Client: What surface of the target does the binder cover?

Consultant: A mostly helical patch on a DUF1871 family protein from Nocardioides, rich in charged residues and histidines. The structures and binding effects I describe are all predicted by computation, not measured.

Client: The binder is an antibody Fv, numbered sequentially along each chain.

The target is: MTVQHESTDVIEVRHMLSDWDPLGYYAANGIYPDEYEPLIQPILTRLSHTTKRDDIVAYLDHELHDHFGKYPDETLVVEFADRLLHWYAERG

The starting design is: VH: QVQLQESGPGLVKPSETLSLTCAVSGYSISKFQLVGWIRQPPGKGLEWIGSIDKDGDTNYNPSLKSRVTISVDTSKNQFSLKLSSVTAADTAVYYCAGASDLLSLFSNWGQGTLVTVSS VL: QSVLTQPPSVSAAPGQKVTISCSGSSSNIGSNFVSWYQQLPGTAPKRLIYDDNMRPSGIPDRFSGSKSGTSATLGITGLQTGDEADYYCGTWDSSGNAVFGGGTKLEIK

In silico complex, binder last:
Amino acid sequence: MTVQHESTDVIEVRHMLSDWDPLGYYAANGIYPDEYEPLIQPILTRLSHTTKRDDIVAYLDHELHDHFGKYPDETLVVEFADRLLHWYAERG
Amino acid sequence: QVQLQESGPGLVKPSETLSLTCAVSGYSISKFQLVGWIRQPPGKGLEWIGSIDKDGDTNYNPSLKSRVTISVDTSKNQFSLKLSSVTAADTAVYYCAGASDLLSLFSNWGQGTLVTVSS
Amino acid sequence: QSVLTQPPSVSAAPGQKVTISCSGSSSNIGSNFVSWYQQLPGTAPKRLIYDDNMRPSGIPDRFSGSKSGTSATLGITGLQTGDEADYYCGTWDSSGNAVFGGGTKLEIK
């Protein structure tokens, strides 16, 4: 189950990143962009360390700004952080 | 653009207290998950002094802990370092720094300020 | 006596590749994300790598990071004379202290 669970976790986070698509790549191209792949494990690591929304929001905001050079609507970042936290709490 | 800038006396006498301020501009200090201080004696490596998180919880290098106080003034967008009872061994370039994420080490550094401890 | 162990120096010719190692323990590198810093002469450290292998915006992809167990590695390809600097690894430890390597001087010759 742990190996299957870890694979399932990656699939679920990839799906949520695709749905959120803060850079507009999927909307523009119709395919899942490789640009989000490096975020999957760092997201899972943060979710394993904290249940605090502000910690997840800070991480997501940092990644969008510093790694991607983007400044999305903070409300949308908060909503996605809540979605990640909700999903993570129910997975286990 | 986020900028951190150290200020304070460049010369401190032995046994006195070293006192530095870090001014943050282009960014609210409250958006850092924590802020802290690192020093580098001339020709030597980096030594972490301590950090303070956004809840006000401090963590200090055990070798310095009895002499260190780090504090934040959010109304001035500044944080500070006090290091008491200094000796020549405390001569170093002092850097302030911030971390925008709790798990990644310091993301933003000041330019550094040399503090010399001498009679 | 830095908590993390780095070689004191490495050298290579322009255009070549180097790796810089950083060795720690399960209580630091083994459990926490590693960052790498470049310190050019007379300047403050600049973060090159965070979260073991991520580059901040503006850092060229010839800089790379990796981690295996309690060891981390910084890779630099296509070496340029402007890469001559001191390089530090760093991480949080299990007690919430920041710990750094002793630094590695890269010489381009």

The first mutant has heavy Leu103→His and light Ser57→His. What does it disturb?

Consultant: Heavy Leu103, in CDR-H3, lies against the target's Thr45, Arg46 and His49. Light Ser57, in CDR-L2, makes a backbone hydrogen bond with target Asp66. The mutant comes out far behind in the prediction, with no dependable binding pose. A polar ring may suit the leucine's spot poorly, but either mutation could be responsible.

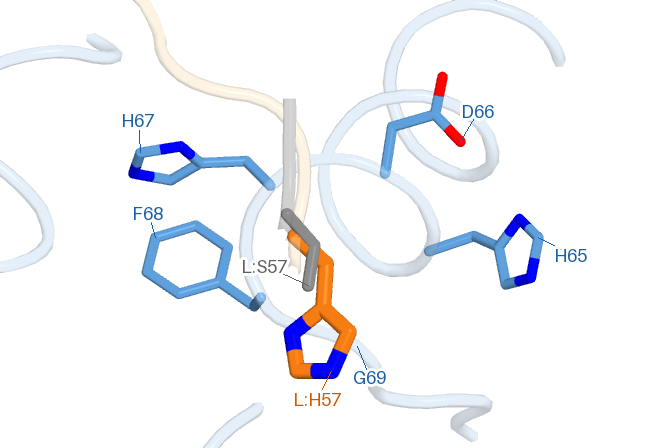
Light Ser57→His near target Asp66 and His67, with the old side chain gray, the new one orange and the target blue. Throughout, dashed lines are the polar contacts of just the one model drawn; the text goes by what most predictions agree on, which may be fewer bonds.

Client: What about heavy Asp101→Gly with heavy Leu102→His?

Consultant: Heavy Asp101 forms a salt bridge with target Arg46 and rests on Tyr59, while heavy Leu102 touches target Asp55. Predicted binding is reduced, and the pose is uncertain. Glycine cannot keep the salt bridge, which may contribute.

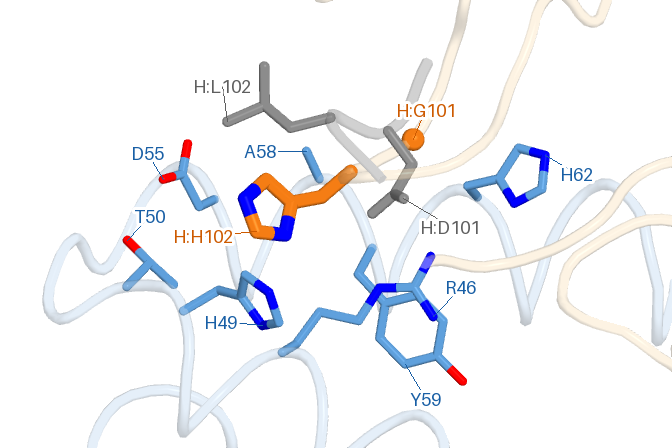
Heavy Asp101→Gly and Leu102→His beside target Arg46, Asp55 and Tyr59.

Client: Heavy Ser100→Asp and heavy Leu103→Ile?

Consultant: The serine touches and hydrogen-bonds to target His62, and the leucine covers target Thr45, Arg46 and His49. The calculation strongly disfavors the pair and finds no reliable pose. Possibly aspartate is repelled by nearby target Asp66, or isoleucine's branch fits badly.

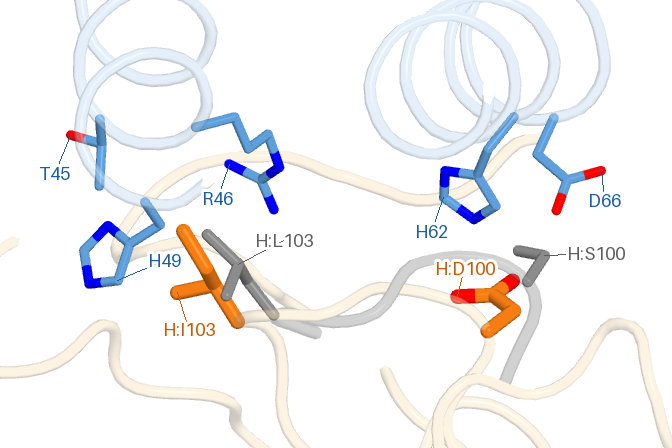
Heavy Ser100→Asp and Leu103→Ile near target Arg46, His49, His62 and Asp66.

Client: And heavy Ser100→Leu with heavy Ser104→Asn?

Consultant: These serines hydrogen-bond to target His62 and Arg46, respectively. The mutations are predicted to impair binding. Leucine still meets His62, asparagine only grazes Arg46, and heavy Asp101 leaves target Tyr59. Both hydrogen bonds are gone, which probably costs something.

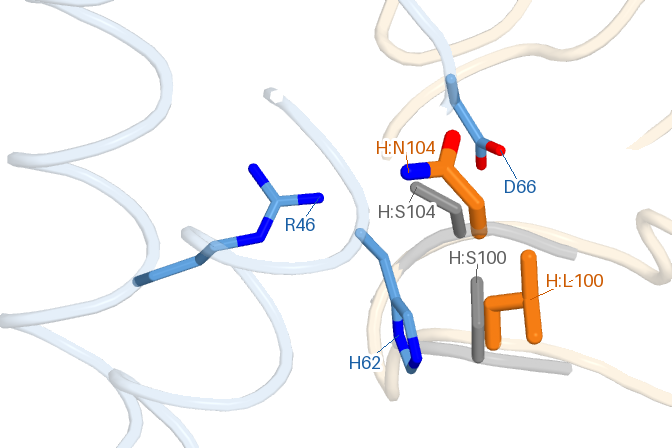
Heavy Ser100→Leu and Ser104→Asn with target Arg46 and His62.

Client: How do heavy Ser104→Trp and light Met54→Glu fare?

Consultant: The serine bonds to target Arg46, and the methionine, in CDR-L2, sits against target Pro38 and His67. This mutant falls behind in the prediction. Tryptophan lies on target His62 instead, and glutamate hardly reaches Pro38. Heavy Leu102 gains contact with target Arg46 and Thr50, but light Phe33 loses Arg46. The new packing apparently fails to repay the lost hydrogen bond and methionine contacts.

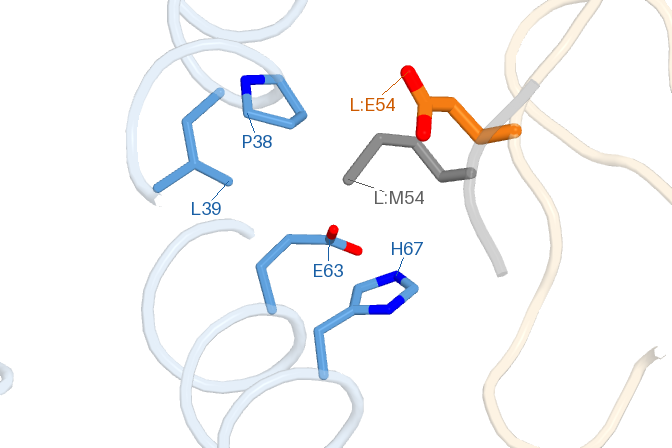
Light Met54→Glu near target Pro38, Glu63 and His67.

Client: Next is heavy Leu103→Phe with light Phe33→Tyr.

Consultant: Both original residues press on target Thr45 and Arg46, the phenylalanine from CDR-L1, and the leucine also reaches His49. The combination is predicted to be damaging, and its pose is unresolved. Enlarging two neighbors at once might crowd this spot.

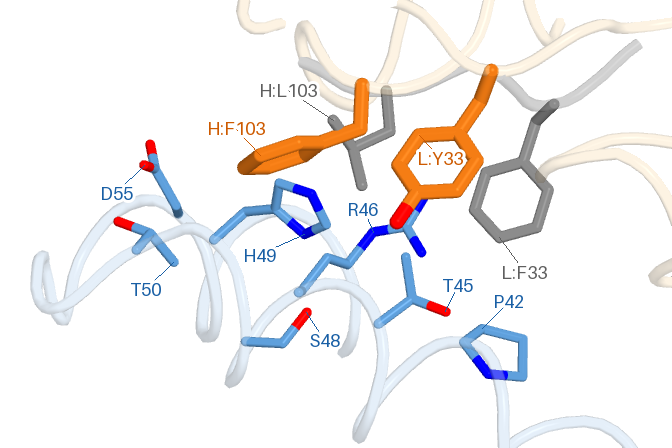
Heavy Leu103→Phe and light Phe33→Tyr around target Thr45, Arg46 and His49.

Client: Heavy Ser104→Asn with light Ser57→Lys?

Consultant: The heavy serine hydrogen-bonds to target Arg46, and the light one to the backbone of target Asp66. Predicted binding is greatly reduced, with no trustworthy pose. Asparagine may again miss Arg46, though lysine's share is unknown.

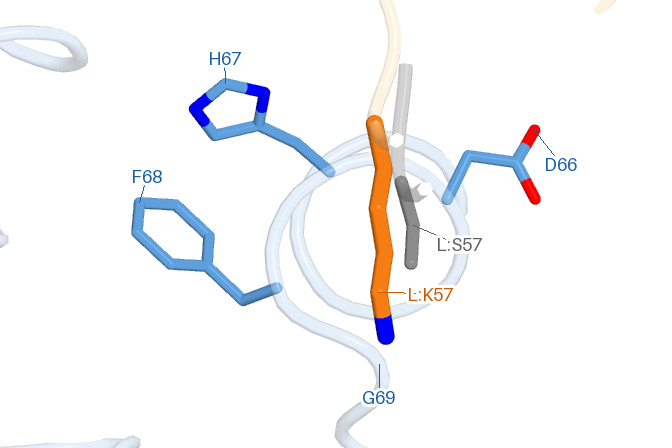
Light Ser57→Lys beside target Asp66 and His67.

Client: What happens with light Phe33→Arg and light Asp51→Pro?

Consultant: The phenylalanine covers target Thr45 and Arg46. The aspartate, in CDR-L2, forms a salt bridge with Arg46, although it also lies near the like charge of target Glu63. The mutant is heavily disfavored by the calculation and has no settled pose. Removing an acid and adding a positive charge beside Arg46 plausibly turns attraction into repulsion.

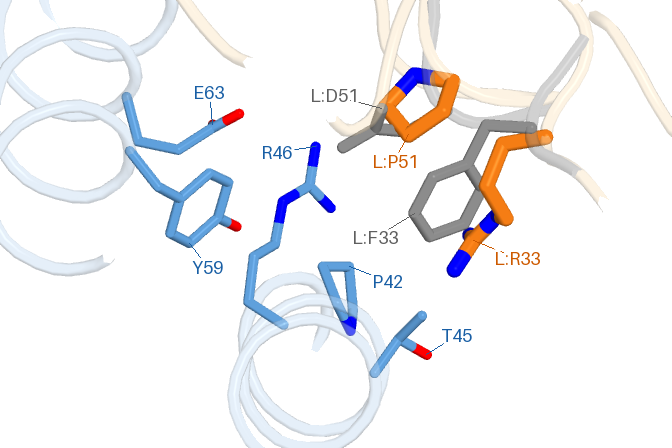
Light Phe33→Arg and Asp51→Pro, overlaid on the working design's pose, near target Thr45, Arg46 and Glu63.

Client: Heavy Asp101→Thr and light Tyr50→Phe?

Consultant: The aspartate pairs with target Arg46 and touches Tyr59. The tyrosine, a framework residue, lies on target His62 and Glu63 and hydrogen-bonds to the latter. The prediction puts this mutant behind. Threonine rests on Tyr59 and His62, and phenylalanine keeps only His62. Heavy Leu102 gains a backbone hydrogen bond to Arg46, seemingly too little to replace the salt bridge and the hydroxyl's bond.

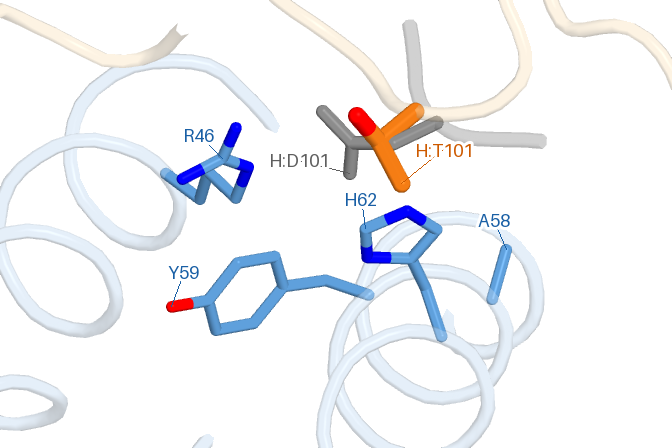
Heavy Asp101→Thr among target Arg46, Tyr59 and His62.

Client: Then heavy Ser100→Ile with light Arg55→Lys.

Consultant: The serine contacts and bonds to target His62, and the arginine, in CDR-L2, has a backbone hydrogen bond with target His67. Predicted binding is essentially unchanged, so the working design remains the starting one. Isoleucine leans on His62 and lysine keeps the backbone bond, though heavy Gln33 loses target Ala58. The serine's hydrogen bond looks dispensable.

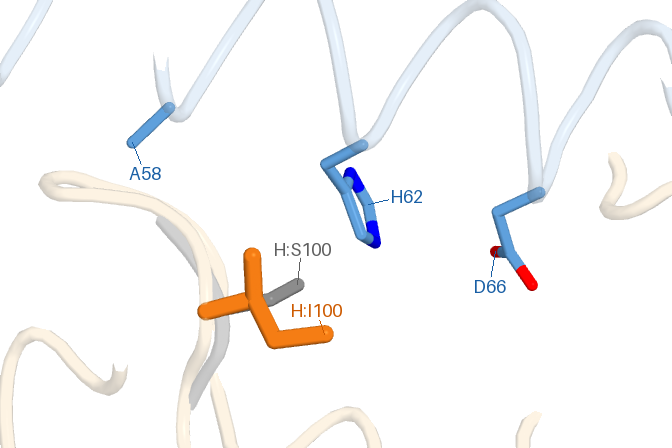
Heavy Ser100→Ile near target Ala58, His62 and Asp66.

Client: Heavy Leu103→Lys with light Tyr50→Ile?

Consultant: The leucine sits on target Thr45, Arg46 and His49, and the tyrosine on target His62 and Glu63. These mutations are predicted to be severely damaging, leaving no credible pose. Lysine would bring positive charge next to Arg46, and isoleucine cannot hydrogen-bond to Glu63; either could matter.

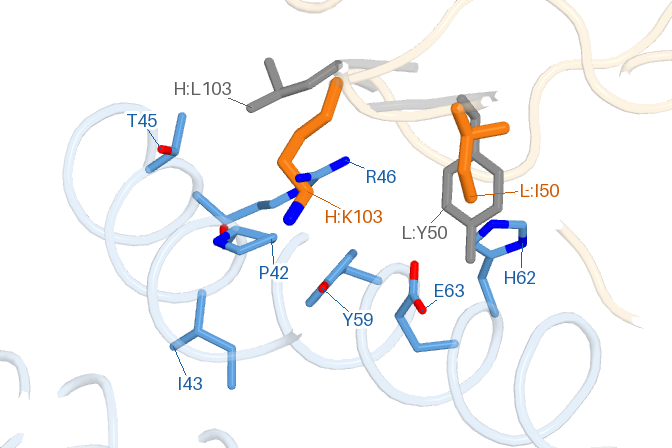
Heavy Leu103→Lys and light Tyr50→Ile, overlaid on the working design's pose, near target Arg46, His62 and Glu63.

Client: And heavy Ser100→Gly with light Asp51→Glu?

Consultant: The serine engages target His62, and the aspartate pairs with target Arg46. The mutant lands far behind in the prediction, without a convincing pose. Glycine may loosen CDR-H3, or the longer acid may approach target Glu63 too closely.

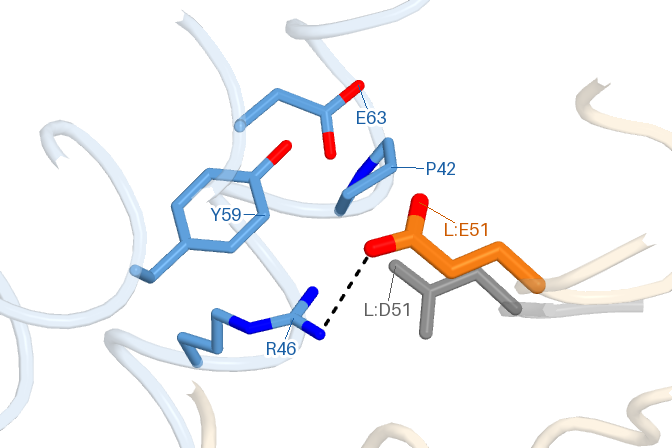
Light Asp51→Glu near target Arg46, Tyr59 and Glu63.

Client: What about heavy Leu105→Gly and light Asn97→Arg?

Consultant: They lie in CDR-H3 and CDR-L3, and neither original residue touches the target consistently. Predicted binding is improved, and this becomes the working design. The new residues make no lasting target contact either, though heavy Asp101 now meets target His62. The contacts don't really explain the gain; an indirect change in loop shape is possible.

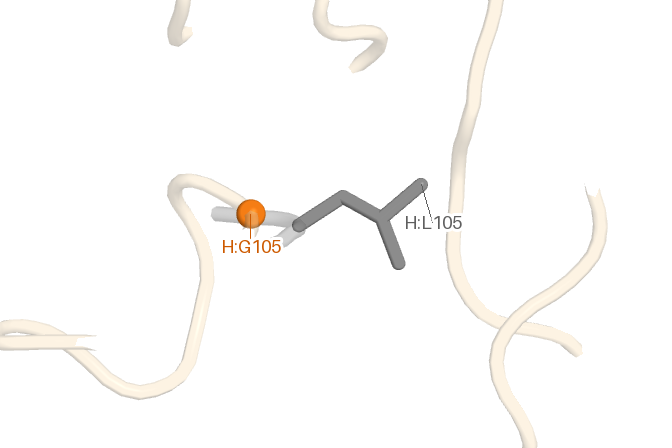
Heavy Leu105→Gly, with no target residue close enough to show.

Client: On that background, heavy Leu103→Phe with light Asn53→Ala?

Consultant: Here the leucine touches only target Arg46, and the asparagine, in CDR-L2, has no stable target contact. The pair is predicted to be advantageous, and both join the working design. Phenylalanine spreads over target Arg46, His49 and Thr50, while alanine stays clear. Light Ser31 gains a backbone hydrogen bond with His49, although light Arg47 loses its bonds to target His62 and Asp66, and heavy Asp101 leaves His62.

Client: Why does that differ from the earlier mutant with this phenylalanine?

Consultant: A broad ring plausibly suits the flat arginine and histidine side chains. Earlier it came with light Phe33→Tyr and without the two loop mutations, so context may decide. No mutant tests it alone.

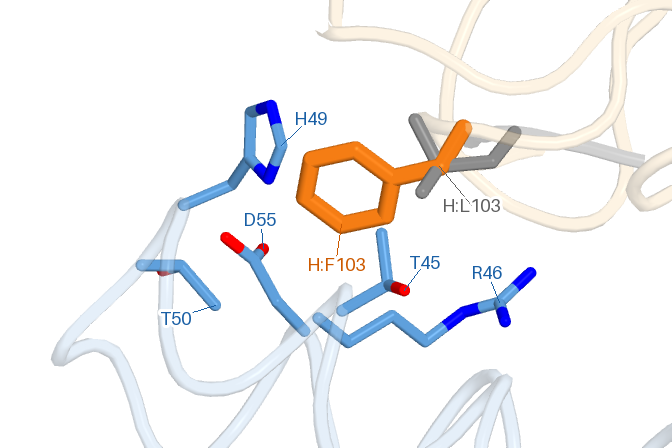
Heavy Leu103→Phe against target Arg46, His49 and Thr50.

Client: And heavy Lys54→Tyr with heavy Ser100→Ile?

Consultant: In the working design, the lysine, in CDR-H2, forms a salt bridge with target Asp54, and the serine rests on target His62. The mutant comes out ahead in the prediction, and both mutations are kept. Tyrosine lies against target Lys52 and Asp54 and hydrogen-bonds to target Lys52 and Asp55. Isoleucine holds the His62 contact, and light Tyr50 gains a hydrogen bond to target His67. Tyrosine's several contacts may outweigh one exposed salt bridge, but the credit cannot be divided.

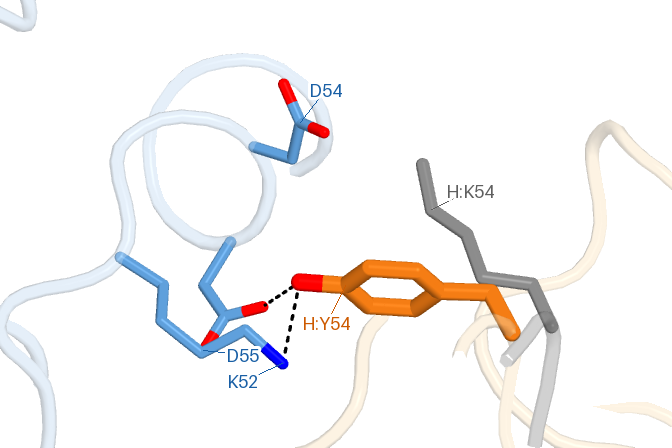
Heavy Lys54→Tyr beside target Lys52, Asp54 and Asp55.

Client: Which design is best overall?

Consultant: That one, carrying heavy Lys54→Tyr, Ser100→Ile, Leu103→Phe and Leu105→Gly, plus light Asn53→Ala and Asn97→Arg. Its predicted binding is greatly improved over the start, with moderate confidence in the interface.

Its sequence is: VH: QVQLQESGPGLVKPSETLSLTCAVSGYSISKFQLVGWIRQPPGKGLEWIGSIDYDGDTNYNPSLKSRVTISVDTSKNQFSLKLSSVTAADTAVYYCAGAIDLFSGFSNWGQGTLVTVSS VL: QSVLTQPPSVSAAPGQKVTISCSGSSSNIGSNFVSWYQQLPGTAPKRLIYDDAMRPSGIPDRFSGSKSGTSATLGITGLQTGDEADYYCGTWDSSGRAVFGGGTKLEIK

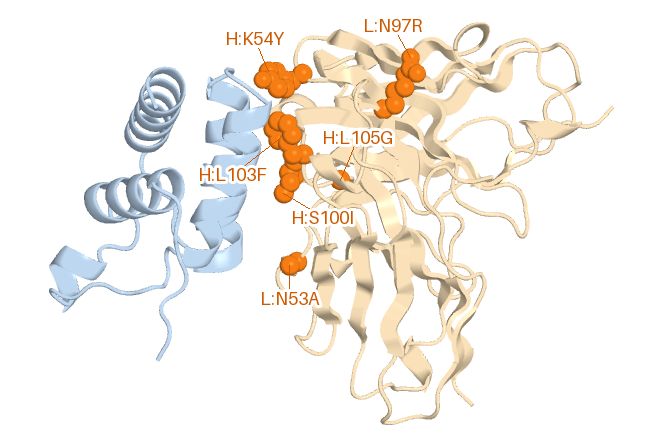
The final complex, with the target pale blue, the binder pale orange and the mutated side chains as orange spheres.

Client: So what does this target want from a binder?

Consultant: The predictions favor surrounding target Arg46 with acids at heavy 101 and light 51, a small hydroxyl at heavy 104, and phenylalanines at heavy 103 and light 33. Toward target Lys52, they favor tyrosine at heavy 54 and aspartate at heavy 55. Isoleucine at heavy 100 is accepted against target His62, and light Tyr50 supplies hydrogen bonds to target Glu63 and His67.

They disfavor positive charge beside Arg46, removing or lengthening its acidic partners, enlarging heavy Ser104 or light Ser57, and losing light Tyr50's hydroxyl. Every mutation came in a pair, so each preference is an inference.